# Reshaping a nanobody against a bacterial UPF0102 protein

The target was the bacterial UPF0102 protein GTO29_16340: MASTRQIGELGERIAEAFLKIKGYQLVKRNYRYAGREIDLLVKKGCILVAVEVKLRRGSRFGAAAEAVDARKLERIRTALQGLLSAACKALTPRIDLVVVDFAEDEREMLVTHIEGVS

The starting nanobody was: EVQLVESGGGLVQPGGSLRLSCAASGYTDGLDFMGWYRQAPGKGREFVAAIRTDGITVYADSVKGRFTISRDNSKNTVYLQMNSLRAEDTAVYYCAAYFGPDTSRAYWGQGTQVTVSS

The site paired a helical face of the target, including F18, I21 and K22, with a strand running from E108 to H113. Numbering is sequential along each chain, not an antibody scheme. Structures and binding changes alike came from computer prediction, with nothing measured in the lab.

## F to M at position 33

The starting nanobody had no reliable pose, so F33 in CDR1 had no known partners. A flexible methionine left the ranking about level and the pose unresolved. The start remained the current lead.

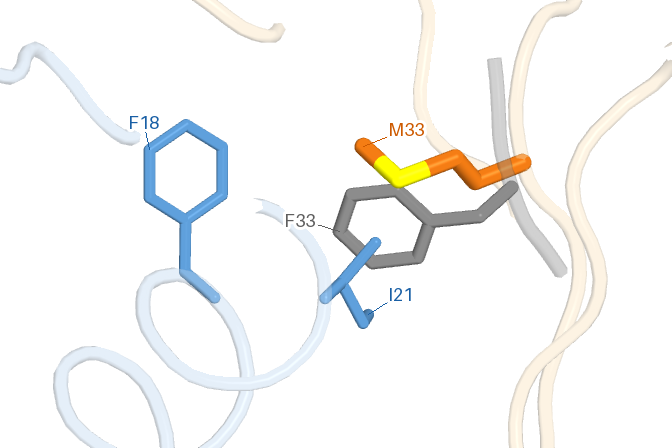
F to M at position 33 near target F18 and I21, with the old side chain gray, the new one orange and the target blue. In every panel, a dashed line is a polar contact in that particular model; some don't hold up in repeat predictions, and the text doesn't count them.

## Y to H at position 107

Y107, in CDR3, also had no assignable contacts. With histidine there, the variant ranked worse, and no dependable pose emerged to explain why.

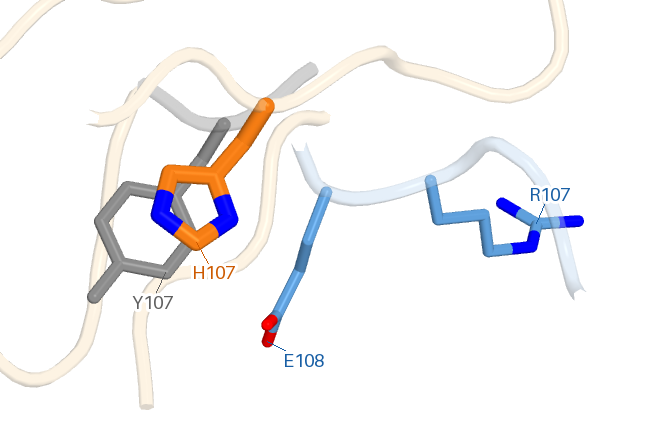
Y to H at position 107 near target R107 and E108.

## P to R at position 101, S to Y at 104

Neither CDR3 residue had established partners. Replacing both strengthened the modelled interaction, and this variant became the current lead.

A pose now appeared. Binder Y104 rested against target F18 and made a backbone hydrogen bond with target V111, while binder R101 had no consistent contact. Losing the proline may have freed the loop to follow the target strand, but neither replacement was tested alone.

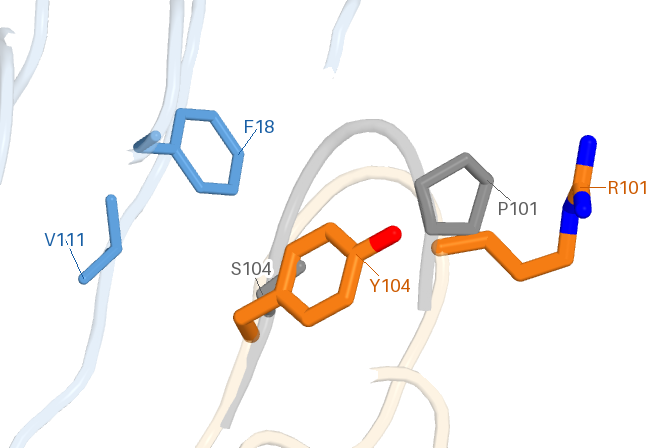
S to Y at 104 and P to R at 101, with target F18 and V111.

## F to D at position 33, V to R at 58, T to L at 103, R to N at 105

Binder F33 had touched target F18 and I21, and V58 in CDR2 had met K20 and I21. Binder T103 lay against target T112, while R105 contacted L110 and formed a salt bridge with E108.

This variant ranked far worse and had no reliable pose. Putting charges against a greasy patch while removing a salt bridge plausibly contributed.

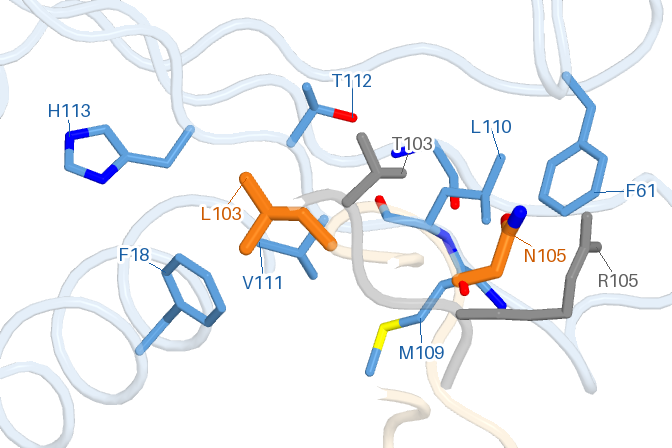
T to L at 103 and R to N at 105, overlaid on the lead's pose near target F61 and M109 to H113.

## Y to R at position 98, Y to D at 104

These CDR3 tyrosines had covered target M109 and F18, respectively. The modelled interaction became much weaker, and the pose was lost. Both nonpolar partners may have been poorly served by the new charges.

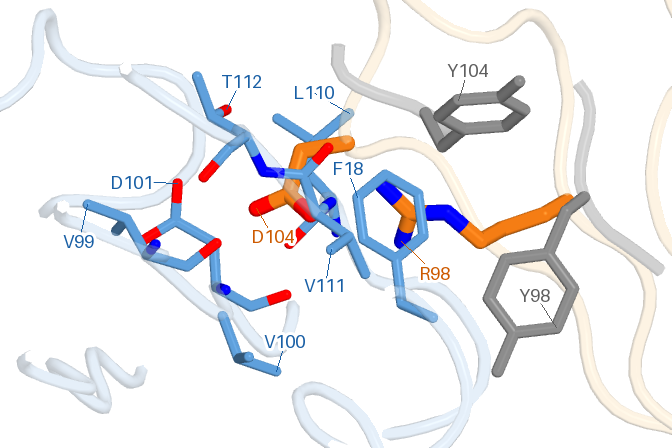
Y to R at 98 and Y to D at 104, overlaid on the lead's pose near target F18 and V111.

## F to Y at position 33, Y to T at 98, D to G at 102, Y to W at 107

Binder F33 had sat on target F18 and I21, Y98 on M109, and Y107 on E108. Binder D102 only grazed target V111 to H113.

The combination ranked worse, with no trustworthy pose. Threonine may have been too short to cover target M109, though any of the replacements could have mattered.

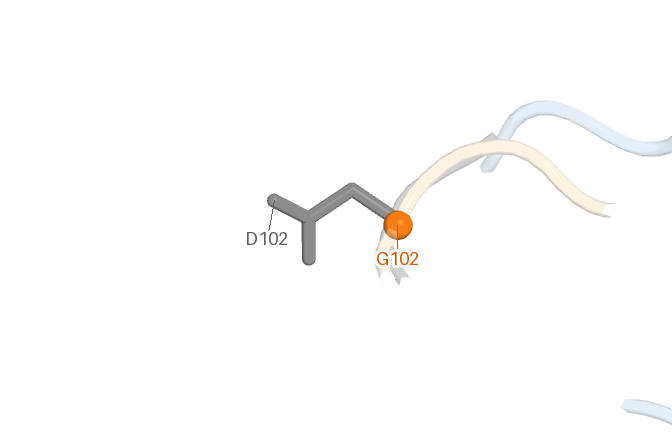
D to G at 102, with no target residue close enough to draw.

## D to W at position 32, Y to F at 98, Y to S at 104, A to G at 106

Binder D32 in CDR1 had lacked a steady partner, and Y104 had engaged target F18 and V111. Binder Y98 and A106 both touched target M109, the alanine also through a backbone hydrogen bond.

This variant ranked far better and became the current lead. Binder W32 now spread across target F18, I21 and K22. Binder F98, S104 and G106 kept their predecessors' partners and backbone bonds, although G106 no longer packed against M109 and T103 left T112. Binder D102 now formed a salt bridge with target K22 and a backbone bond with H113. The tryptophan's broad nonpolar face is a likely contributor, but its effect was not isolated.

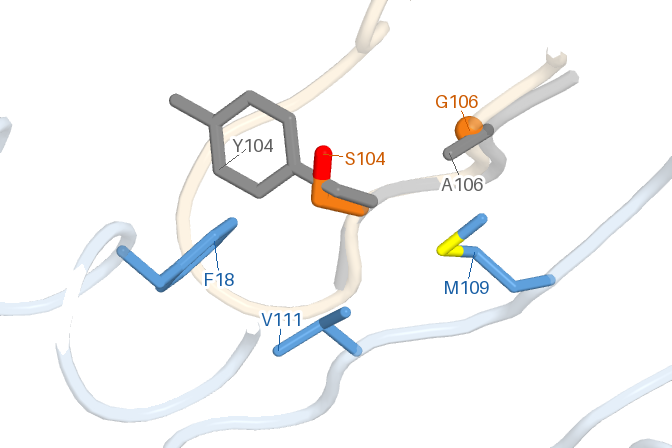
Y to S at 104 and A to G at 106, with target F18, M109 and V111.

## W to E at position 32, V to Y at 58, D to Y at 102, G to I at 106

Binder W32 and V58 had covered the target helix around I21, while D102 and G106 were bonded to the strand. Together, the replacements were expected to reduce affinity sharply, and no clear pose remained. Lost aromatic cover and crowding beside the strand are both possible causes.

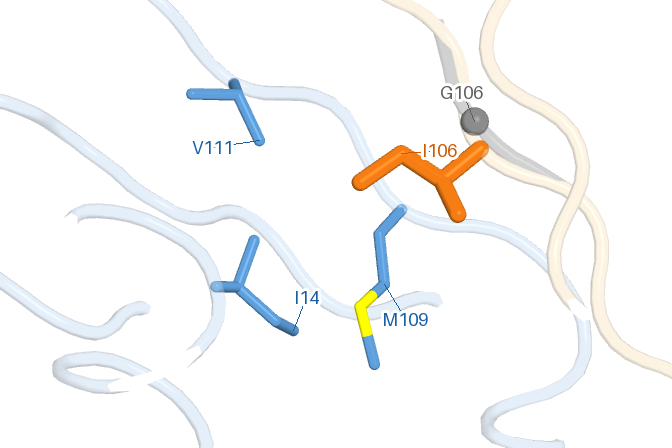
G to I at 106 near target I14, M109 and V111.

## R to M at position 105

Binder R105 had lain against target L110 and E108, pairing with the latter's charge. Methionine ranked about the same, so the lead stood.

The salt bridge disappeared, but binder M105 packed against target F61 and L110. Nonpolar contact may have compensated, amid small shifts elsewhere.

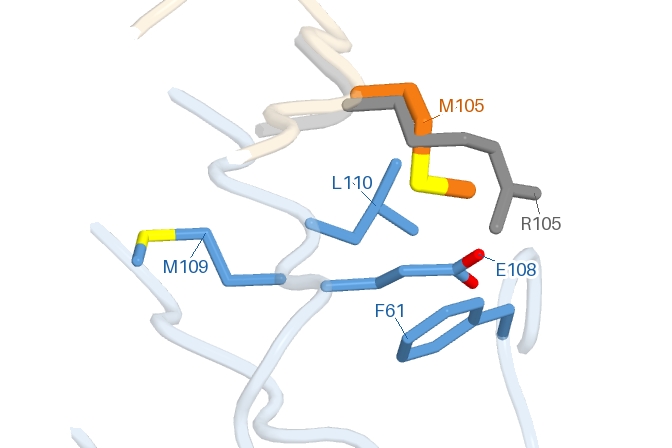
R to M at 105 with target F61, E108, M109 and L110.

## F to V at position 98, R to Q at 105, G to Y at 106, Y to T at 107

All four binder residues had engaged the target between E108 and L110. The variant ranked far worse and could not be placed with confidence. It removed two rings and a salt bridge while adding bulk at 106, leaving several candidate explanations.

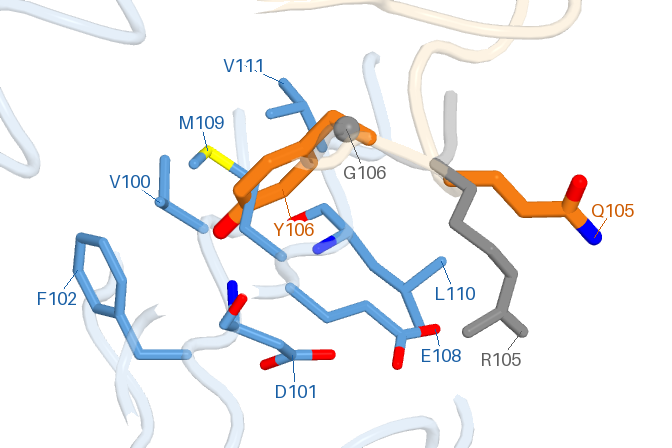
R to Q at 105 and G to Y at 106, overlaid on the lead's pose near target E108 to V111.

## R to G at position 105

This replacement removed the binder side chain that reached target E108 and L110. The modelled interaction got weaker.

Glycine merely brushed target M109 and L110, and new contacts from binder F98 and T103 did not make up the difference. Since methionine had been tolerated, a long side chain seemed to matter more than its charge.

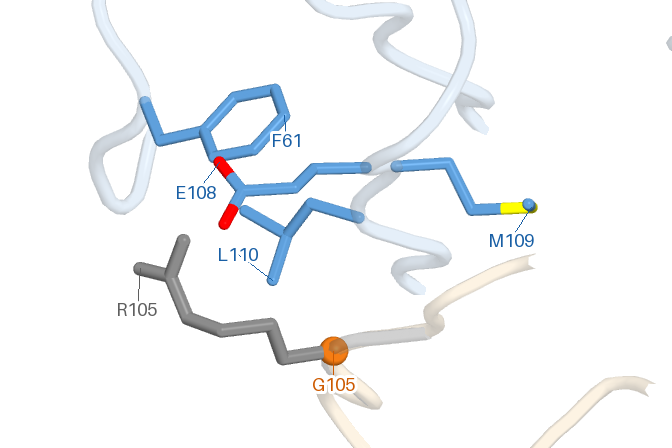
R to G at 105 with target F61, E108, M109 and L110.

## D to N at position 102, G to A at 106

Binder D102 had paired with target K22 and H113, and G106 with the backbone of M109. The ranking barely moved, and the lead was kept.

Both backbone bonds survived. Asparagine hydrogen-bonded to target K22 in place of the salt bridge, and alanine packed against M109, suggesting room for a methyl group.

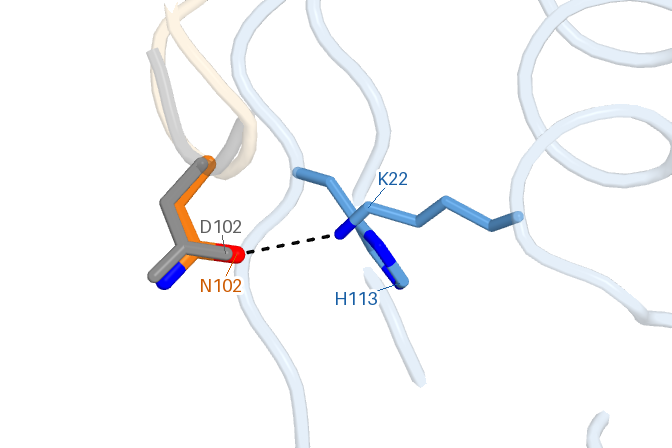
D to N at 102 with target K22 and H113.

## A to F at position 50, Y to F at 59, F to L at 98, G to M at 106

In CDR2, A50 had touched target I21, and Y59 had a hydrogen bond to K20 involving the backbone. Binder F98 and G106 both met target M109.

The modelled interaction weakened greatly, leaving no dependable pose. Enlarging the small residues at 50 and 106 may have pushed the surfaces apart.

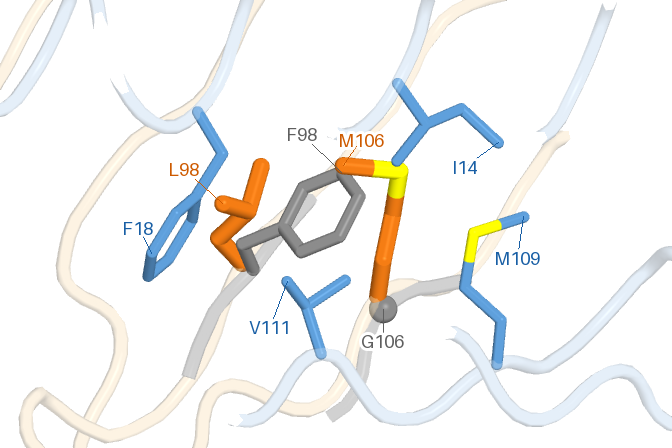
G to M at 106 and F to L at 98, with target I14, F18, M109 and V111.

## F to H at position 33

Binder F33 had rested on target F18 and I21. Histidine was expected to enhance affinity, and this variant became the current lead.

The smaller, more polar ring kept the same partners, while binder R105 lost its packing against target E108 but retained the salt bridge. These contacts do not explain the gain.

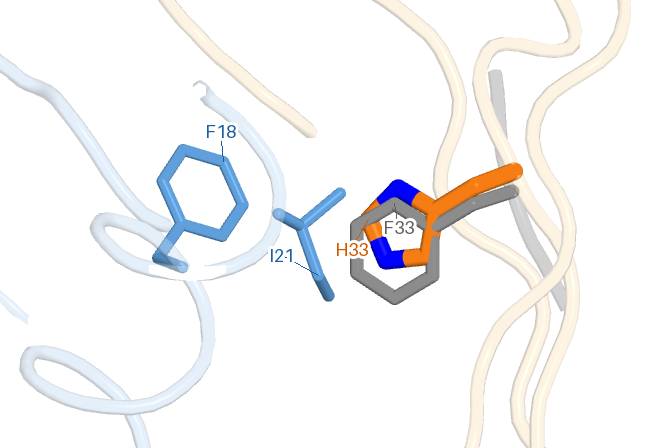
F to H at 33 with target F18 and I21.

## D to G at position 102, S to R at 104

Binder D102 and S104 had made backbone bonds to target H113 and V111, respectively, with S104 also touching F18. Predicted binding was essentially unchanged, so the lead stayed.

Arginine preserved both contacts at 104, as tyrosine had, suggesting that backbone placement mattered most there. Glycine lost the H113 bond, perhaps offset by a new hydrogen bond from binder T103 to target T112.

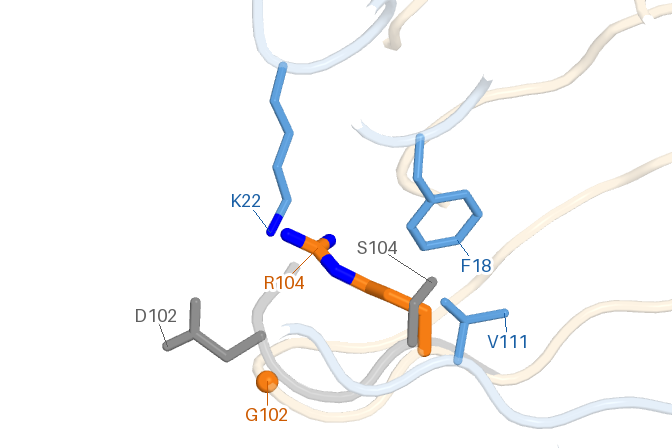
S to R at 104 and D to G at 102, with target F18, K22 and V111.

## W to M at position 32, A to V at 50, R to G at 52, G to L at 106

Binder W32, A50 and R52 had all touched target I21, with R52 also hydrogen-bonding to its backbone. Binder G106 was bonded to target M109.

The variant ranked far worse and lost its pose. Stripping contacts from the helix while crowding the strand could account for that.

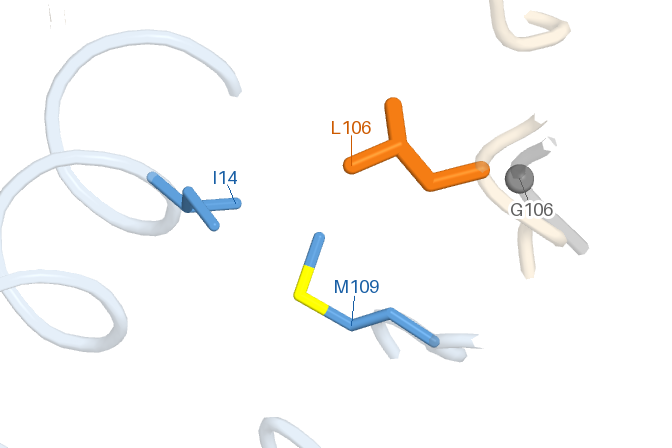
G to L at 106 near target I14 and M109.

## What this target wants

The best design, ranking far above the start with a moderately confident interface, carried W32, H33, F98, R101 and G106 as its replacements: EVQLVESGGGLVQPGGSLRLSCAASGYTDGLWHMGWYRQAPGKGREFVAAIRTDGITVYADSVKGRFTISRDNSKNTVYLQMNSLRAEDTAVYYCAAFFGRDTSRGYWGQGTQVTVSS

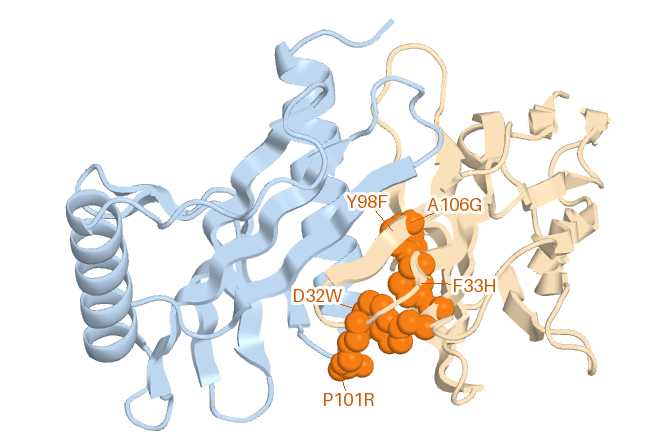
The final complex, with the target pale blue, the binder pale orange and the changed side chains as orange spheres.

The predictions favor covering the target helix around F18 and I21 with rings: tryptophan at binder position 32 and histidine, ahead of phenylalanine, at 33. Binder A50, R52 and V58 completed that patch, and F98 bridged target F18 and M109.

They also favor a CDR3 running along the target strand, with backbone bonds from binder 102, 104, 106 and 108 to target H113, V111, M109 and R107. Position 104 accommodated serine, tyrosine or arginine, and the charge at 102 appeared dispensable. Position 105 suited a long side chain, arginine or methionine, reaching target L110, while 106 suited glycine or alanine.

The predictions argue against glycine at 105. More tentatively, since these came only in combinations, they discourage anything larger than alanine at 50 or 106, acids at 32, 33 or 104, and losing the ring at 98.